Antibody Fv against an anti-sigma factor antagonist: residue changes at the interface

The target is an anti-sigma factor antagonist from Eubacteriales; proteins of this family counteract anti-sigma factors.

Target sequence: MNILKVKDKDCMTIALEGRLDTVTAPEMVETVKELDCKELVVDLEKLEYISSAGLRALLVCKKAADQCGASFCVKNPTQPVFEVMRMSGFDKVLTIQRD

Starting antibody Fv, heavy then light chain: VH: EVQLVQSGAEVKKPGASVKVSCKASGYTFTLDDMYWVRQAPGQGLEWIGEIDPRGGKGNFNEKFKSRATLTVDTSTSTAYLELSSLRSEDTAVYYCARFDPYGYWGQGTLVTVSS VL: DIQMTQSPSSLSASVGDRVTITCKASQNVDGLLAWFQQKPGKAPKGLIRSVDILLSGVPSRFSGSGSGTDFTLTISSLQPEDFATYYCQQMYDVPETFGQGTKVEIK

Folding the sequences together gives this model.
């Protein structure tokens, strides 16, 4: 899995490529341990797969944003990833934006 | 149609191990995680852990982490729970279930641990 | 661990009654809460996901509500086939945990 972090002013964007699963989720969690922003965006445009461990890692990112008073959203999940989020109910918990 | 078919009932002595199988059909096995849950007689449900069928790694309830092993065989679309060092309190019905909340559960496997 | 506490532990009601079952989480679960039905000798069956979304094939007399830590399952008009034990489950944090169950008996 590739992770790209970009901070522009008060907006942190974390772009993921590949798989977010039990093996890769810890790396994602590490990226938000000392979050300092007003807006956190997790870009899933290049994410091909997400497991339950991956969904939990996204929740950790949301919790981190909540704790520092930042807004949170997930952008542009691929169709397979979005379907997993919708079927598991994470689409109701994680704000999802599509272009 | 989605089906999860589990292996048959087991009777074990304390200190032994048990391996329960859960064969999936009617969906792409690698697209969804597998849960394991147990229910002791007359009691509620207890989450054991989950496994990602593509990564082969699991998350566990700490209560079971030292004794439980979750594995998959993607060539047969089968998930396995192995529980070692069995005790009488491990007597329960063991269920596999898909993570997807469509409510797809196996029929259950009764494991009885008695001397 | 997030503890899930159901009330009541059991109840008796007549066919046609409105039944409510509550579930309280020890902390906010962000709406990652499901309800299950289990009949004796059978596997649990999913009813509701994400607090209030009925699963396919579940009768419309079942509904869920709540937010944060306090959740309710309602059966608007109890039917004979609704005799079962009902469980809530949080999927917010590991280990996932269930309520202790509510047994519904029909008089």
């Amino acid at each position: 899995m590739n992770i790209l972090k970009v901070k522009d002013k008060d907006c942190m964007t974390i772009a993921l490529e590949g798989r977010l699963d039990t093996v890769t989720a810890p790396e994602m969690v590490e990226t938000v341990k000392e979050l300092d922003c007003k807006e956190l965006v997790v870009d899933l445009e290049k994410l091909e797969y997400i497991s339950s461990a991956g969904l939990r890692a996204l929740l950790v990112c949301k919790k981190a944003a909540d704790q520092c008073g930042a807004s949170f959203c997930v952008k542009n999940p691929t169709q397979p990833v979005f379907e997993v989020m919708r079927m598991s109910g994470f689409d109701k918990v994680l704000t999802i934006q599509r272009d | 149609e989605v089906q999860l078919v589990q292996s048959g009932a087991e009777v074990k002595k304390p200190g032994a191990s048990v391996k329960v199988s859960c064969k999936a059909s009617g969906y792409t096995f690698t697209l969804d995680d597998m849960y394991w849950v147990r229910q002791a007689p007359g009691q509620g449900l207890e989450w054991i852990g989950e496994i990602d069928p593509r990564g082969g790694k699991g998350n566990f309830n700490e209560k079971f982490k030292s004794r439980a092993t979750l594995t998959v065989d993607t060539s047969t679309s089968t998930a396995y729970l192995e529980l070692s060092s069995l005790r009488s309190e491990d007597t329960a019905v063991y269920y596999c279930a898909r993570f997807d909340p469509y409510g797809y559960w196996g029929q259950g496997t009764l494991v009885t641990v008695s001397s | 661990d997030i503890q899930m506490t159901q009330s009541p532990s059991s109840l008796s009601a007549s066919v046609g009654d409105r039944v409510t079952i509550t579930c309280k989480a020890s902390q906010n679960v962000d709406g990652l809460l499901a309800w299950f039905q289990q009949k004796p000798g059978k596997a649990p069956k999913g009813l509701i996901r994400s607090v209030d979304i009925l699963l396919s094939g579940v009768p419309s007399r079942f509904s869920g509500s709540g937010s944060g830590t306090d959740f309710t399952l309602t059966i608007s008009s109890l039917q004979p086939e609704d005799f079962a034990t009902y469980y809530c489950q949080q999927m917010y944090d590991v280990p996932e945990t269930f309520g202790q169950g509510t047994k519904v008996e029909i008089k």

Every structure and every binding outcome below is computed; none has been measured. Binder residues carry the prefix H: (heavy chain) or L: (light chain), target residues are called target residues, and numbering runs sequentially along each chain.

The site combines two helical stretches of the target, Ser52 to Lys63 and Val84 to Val93, with loop residues Arg19 to Val23, Tyr49 and Ser51. It mixes basic side chains (Arg19, Arg56, Lys63, Arg86, Lys92) with greasy ones (Leu55, Leu59, Met87, Phe90, Val93). In the starting model the heavy chain covers the loops and the start of the first helix, while the light chain lies over the second helix and the far end of the first. Each round changes the parent sequence, which is replaced only when a round is predicted to improve on it.

1. Round 1 makes the change H:p.Asp52Asn, in CDR-H2. It is predicted to be damaging, so the parent sequence stays. H:Asp52 forms a salt bridge with target Arg19, though it also sits near the like-charged target Asp21. The model gives no dependable placement for Asn. A likely reason for the loss is that neutral Asn cannot replace the salt bridge.

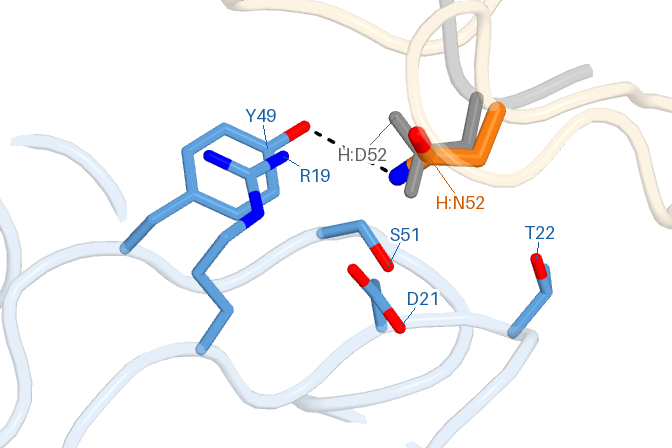
H:p.Asp52Asn, with the old side chain in gray, the new one in orange and target Arg19, Asp21, Thr22, Tyr49 and Ser51 in blue. These views use one predicted model apiece and draw its polar contacts as dashes; the description keeps to bonds found in a majority of the models.

2. Round 2 pairs H:p.Asp33Ala (CDR-H1) with H:p.Tyr102Asp (CDR-H3). Together they are predicted to be damaging, and neither is kept. H:Asp33 hydrogen-bonds to target Ser52, at both its side chain and its backbone, and lies against Ser51; H:Tyr102 has no steady contact. Neither new residue is placed reliably. Ala cannot make side-chain hydrogen bonds, which may contribute, but the pair doesn't show which change matters more.

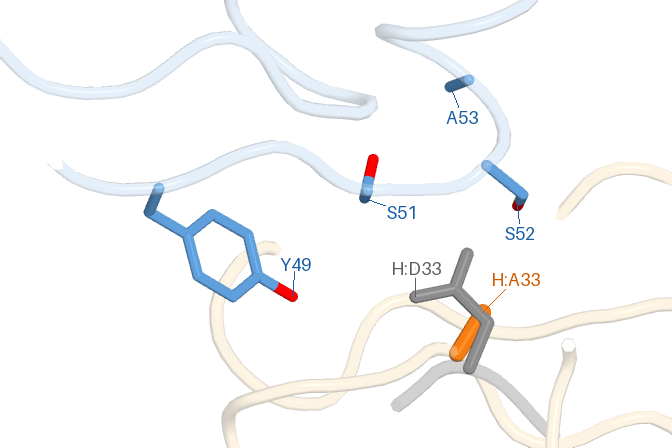
H:p.Asp33Ala beside target Tyr49, Ser51, Ser52 and Ala53.

3. Round 3 makes the change L:p.Asp30Glu, in CDR-L1. The prediction is that it is tolerated, about level with the parent sequence, which is retained. L:Asp30 forms a salt bridge with target Lys62 and rests against Val93, and Glu does both. Keeping the negative charge probably explains the near-equal result.

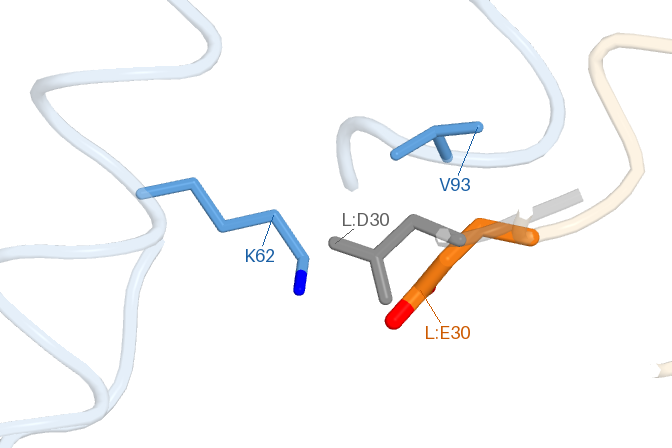
L:p.Asp30Glu beside target Lys62 and Val93.

4. Round 4 makes the change H:p.Asn59Lys, in CDR-H2. It is predicted to be severely damaging, and the parent sequence is unchanged. H:Asn59 only grazes target Thr22 and Ala53, and the model cannot settle where Lys goes. So slight a starting contact doesn't explain so large a loss.

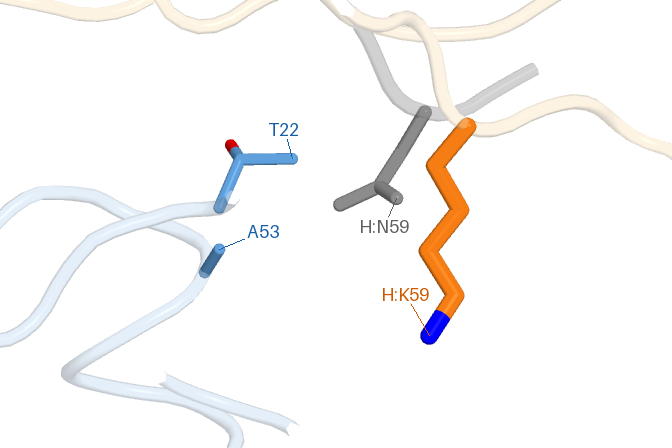
H:p.Asn59Lys beside target Thr22 and Ala53.

5. Round 5 combines H:p.Gly55Asp (CDR-H2) with L:p.Asp30Lys (CDR-L1). The pair is predicted to be severely damaging and is dropped. H:Gly55 makes only marginal contact with target Arg19, whereas L:Asp30 holds its salt bridge with target Lys62. Neither replacement has a trustworthy position. Lys at L:30 would put like charge near Lys62, a plausible part of the problem, but the two effects cannot be separated.

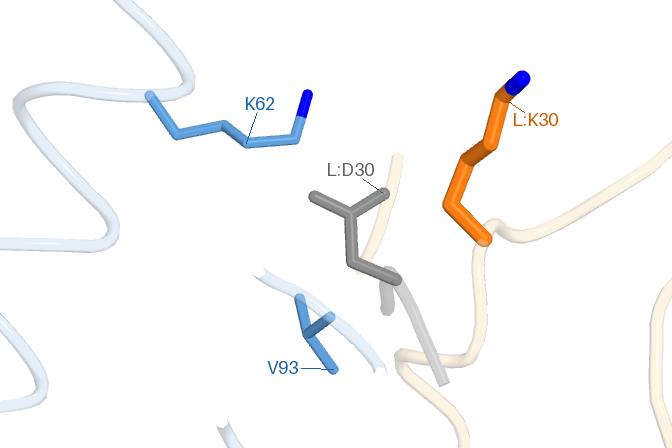
L:p.Asp30Lys beside target Lys62 and Val93.

6. Round 6 makes the change H:p.Asp100Leu, in CDR-H3. It is predicted to be advantageous and joins the parent sequence. H:Asp100 lies against target Met87; Leu reaches Met87, Val84 and Ser88. The likely reason is that a greasy side chain suits Met87 and Val84 better than a charged one.

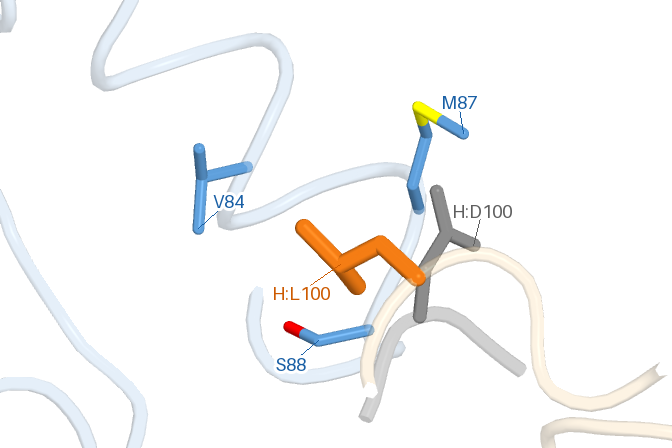
H:p.Asp100Leu beside target Val84, Met87 and Ser88.

7. Round 7 pairs H:p.Phe99Glu (CDR-H3) with L:p.Asp30Leu (CDR-L1). This combination is predicted to be severely damaging, and the parent sequence stays. H:Phe99 nestles against target Ser52, Leu55 and Ser88; Glu keeps only Ser52 and adds a salt bridge with Arg56. L:Leu30 gives up the salt bridge with Lys62 and has only slight contact with Leu59 and Val93, while L:Leu32 gains contact with Leu59. Lost greasy contact at H:99 and lost charge pairing at L:30 may both contribute, in unknown shares.

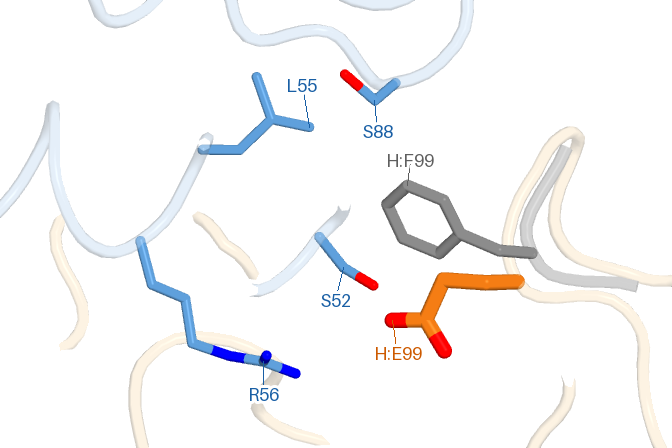
H:p.Phe99Glu beside target Ser52, Leu55, Arg56 and Ser88.

8. Round 8 makes the change H:p.Thr30Leu, in CDR-H1. It is predicted to be tolerated, but brings no gain and is not carried forward. Thr and Leu alike come only marginally near target Tyr49. A position with so little contact probably has little influence here.

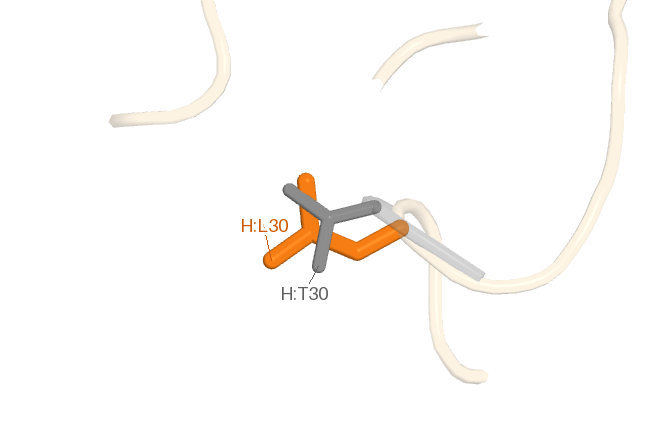
H:p.Thr30Leu, with no target residue close enough to be drawn.

9. Round 9 combines H:p.Asp33Tyr (CDR-H1) with L:p.Tyr92Asp (CDR-L3). Both together are predicted to be severely damaging, so the parent sequence is kept. H:Tyr33 swaps the hydrogen bonds to target Ser52 for one to Thr22 and leans on Ser51 and Ser52. L:Tyr92 rests on Leu59 and Lys63; Asp forms a salt bridge with Lys63 instead. Elsewhere, H:Phe99 loses Ser88, and L:Asp30 trades Val93 for a salt bridge with Lys63. The new polar contacts evidently don't compensate in the model, but the blame cannot be divided.

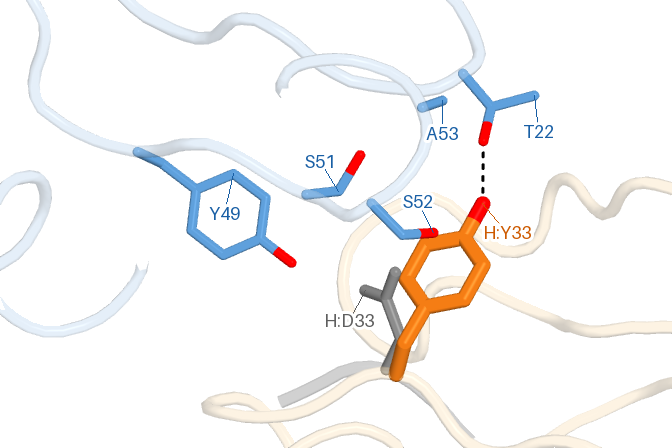
H:p.Asp33Tyr beside target Thr22, Tyr49, Ser51, Ser52 and Ala53.

10. Round 10 makes the change H:p.Asp33Pro alone. It is predicted to be damaging, and the parent sequence is untouched. The hydrogen bonds from H:Asp33 to target Ser52 disappear, and Pro has only faint contact with Ser51 and Ser52. Pro has no polar side-chain group to replace them, which probably accounts for the loss.

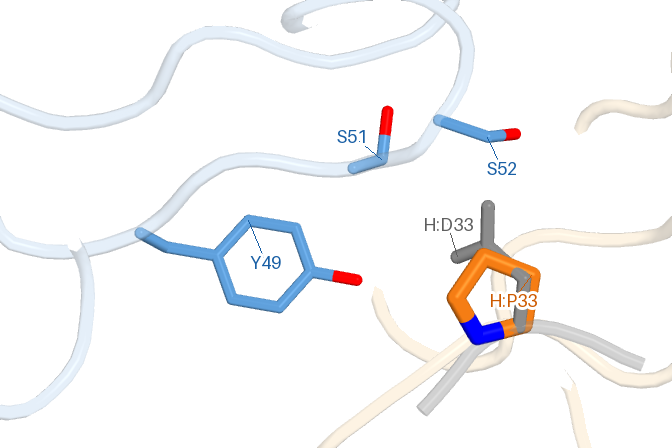
H:p.Asp33Pro beside target Tyr49, Ser51 and Ser52.

11. Round 11 makes the change L:p.Gly31Val, in CDR-L1. The prediction is that it is advantageous, and Val enters the parent sequence. L:Gly31 has no steady target contact, while Val rests against target Lys92. Added side-chain bulk that fills space beside Lys92 is a reasonable explanation.

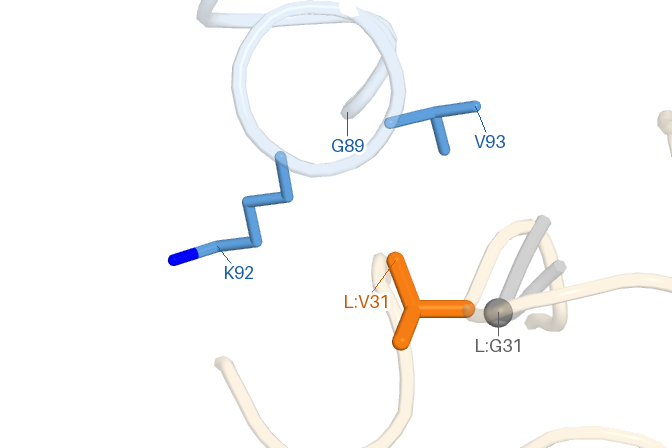
L:p.Gly31Val beside target Gly89, Lys92 and Val93.

12. Round 12 pairs H:p.Gly55Ala (CDR-H2) with H:p.Pro101Gly (CDR-H3). The two together are predicted to be advantageous, and both are carried forward. H:55 keeps its marginal contacts with target Arg19, Asp21 and Val23. H:Pro101 touches Met87, and Gly does not. Meanwhile H:Asp52 gains a hydrogen bond to the backbone of Thr22, and H:Tyr102 one to the backbone of Met87; H:Asp52 loses packing against Tyr49, and L:Ile53 loses Lys92. The new hydrogen bonds may outweigh the losses, but neither change can be credited alone.

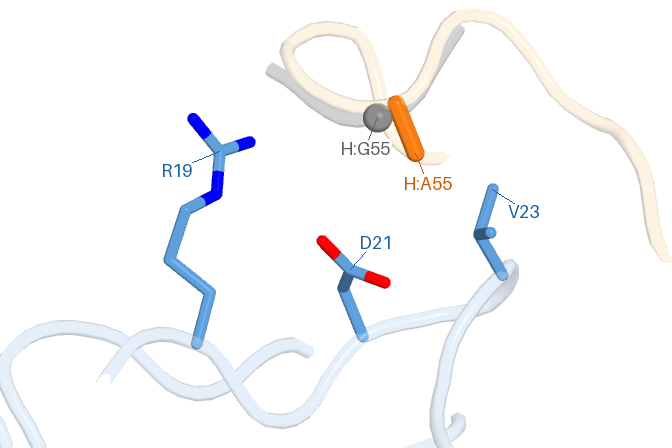
H:p.Gly55Ala beside target Arg19, Asp21 and Val23.

13. Round 13 makes the change H:p.Asp52Gln. It is predicted to be tolerated, and the parent sequence keeps Asp. In this parent, H:Asp52 no longer pairs with target Arg19; it hydrogen-bonds to Tyr49, Ser51 and the backbone of Thr22. Gln keeps the bonds to Ser51 and that backbone, and exchanges Tyr49 for the Thr22 side chain. Similar polar contacts probably explain the similar result.

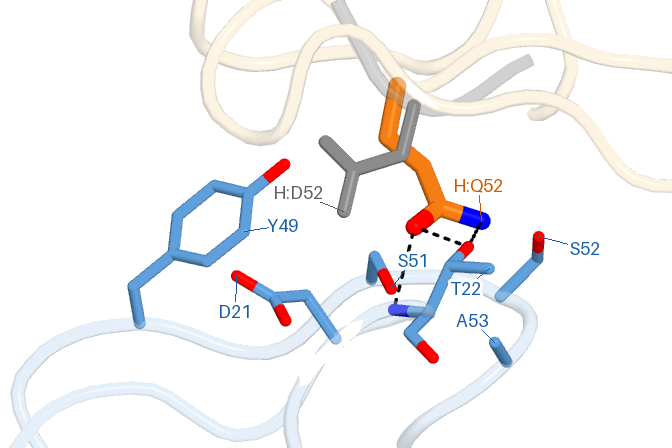
H:p.Asp52Gln beside target Asp21, Thr22, Tyr49, Ser51, Ser52 and Ala53.

14. Round 14 makes the change L:p.Val94Leu, in CDR-L3. This too is predicted to be tolerated, and Val remains. Both side chains lie against target Arg56, and L:Asp93 gains a salt bridge with Lys63. One greasy residue replaces another, so little change is unsurprising, though the extra salt bridge brings no clear predicted benefit.

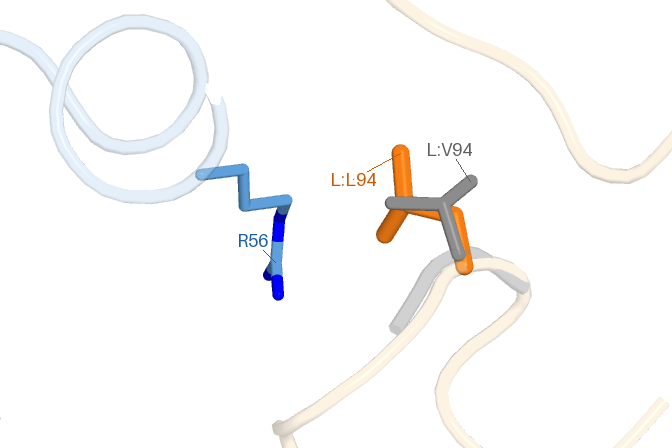
L:p.Val94Leu beside target Arg56.

15. Round 15 makes the change L:p.Ser50Asp, in CDR-L2. It is predicted to be tolerated, and Ser stays. L:Ser50 only brushes target Ser88, Gly89 and Lys92. Asp forms a salt bridge with Lys92, but L:Arg49 now sits near that same Lys, and this like-charge proximity may offset the gain.

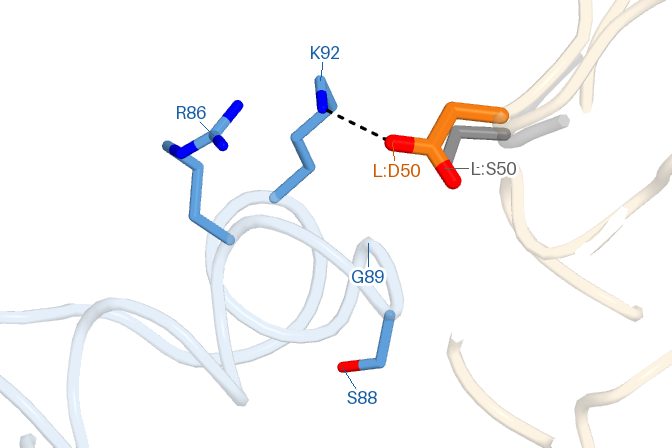
L:p.Ser50Asp beside target Arg86, Ser88, Gly89 and Lys92.

The overall best is the design from round 12, carrying H:Ala55, H:Leu100, H:Gly101 and L:Val31. It is predicted to bind far better than the starting design.

Final sequence: VH: EVQLVQSGAEVKKPGASVKVSCKASGYTFTLDDMYWVRQAPGQGLEWIGEIDPRAGKGNFNEKFKSRATLTVDTSTSTAYLELSSLRSEDTAVYYCARFLGYGYWGQGTLVTVSS VL: DIQMTQSPSSLSASVGDRVTITCKASQNVDVLLAWFQQKPGKAPKGLIRSVDILLSGVPSRFSGSGSGTDFTLTISSLQPEDFATYYCQQMYDVPETFGQGTKVEIK

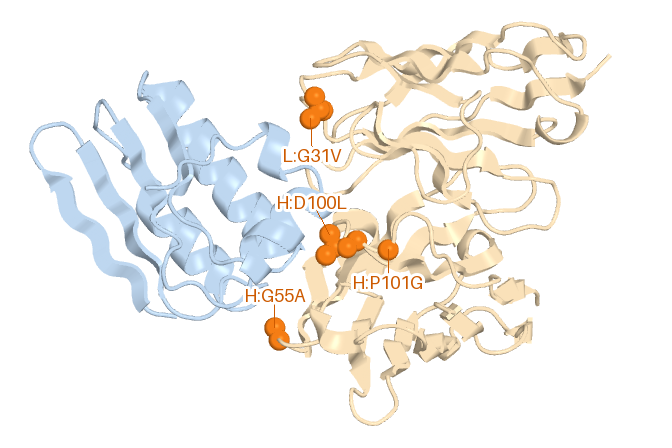
The whole final complex, target in pale blue and binder in pale orange, with side chains that differ from the start as orange spheres.

What does this target want from a binder? The predictions favor Asp at H:33, where it hydrogen-bonds to target Ser52: Pro alone is damaging, and Ala and Tyr fare badly in pairs. They favor a greasy residue at H:100 facing Val84 and Met87, and Val at L:31 beside Lys92. H:Phe99 fills the space near Leu55, and its replacement by Glu was tested only alongside another change.

Acidic residues suit the basic patches. H:Glu50 and L:Glu96 pair with Arg56 in the final model, though neither was varied. At L:30, Asp and Glu are equivalent, while Lys and Leu appear only in damaging pairs. H:52 needs a polar side chain, but its tolerance depends on the surroundings: Asn is damaging in the starting design, Gln acceptable in the later one. L:94 accepts Val or Leu.

The clearest thing to avoid is Lys at H:59. Asp at H:55 is suspect but not proven harmful, while Ala there is favored only together with Gly at H:101. A new salt bridge is no guarantee of a predicted gain, as L:50 shows.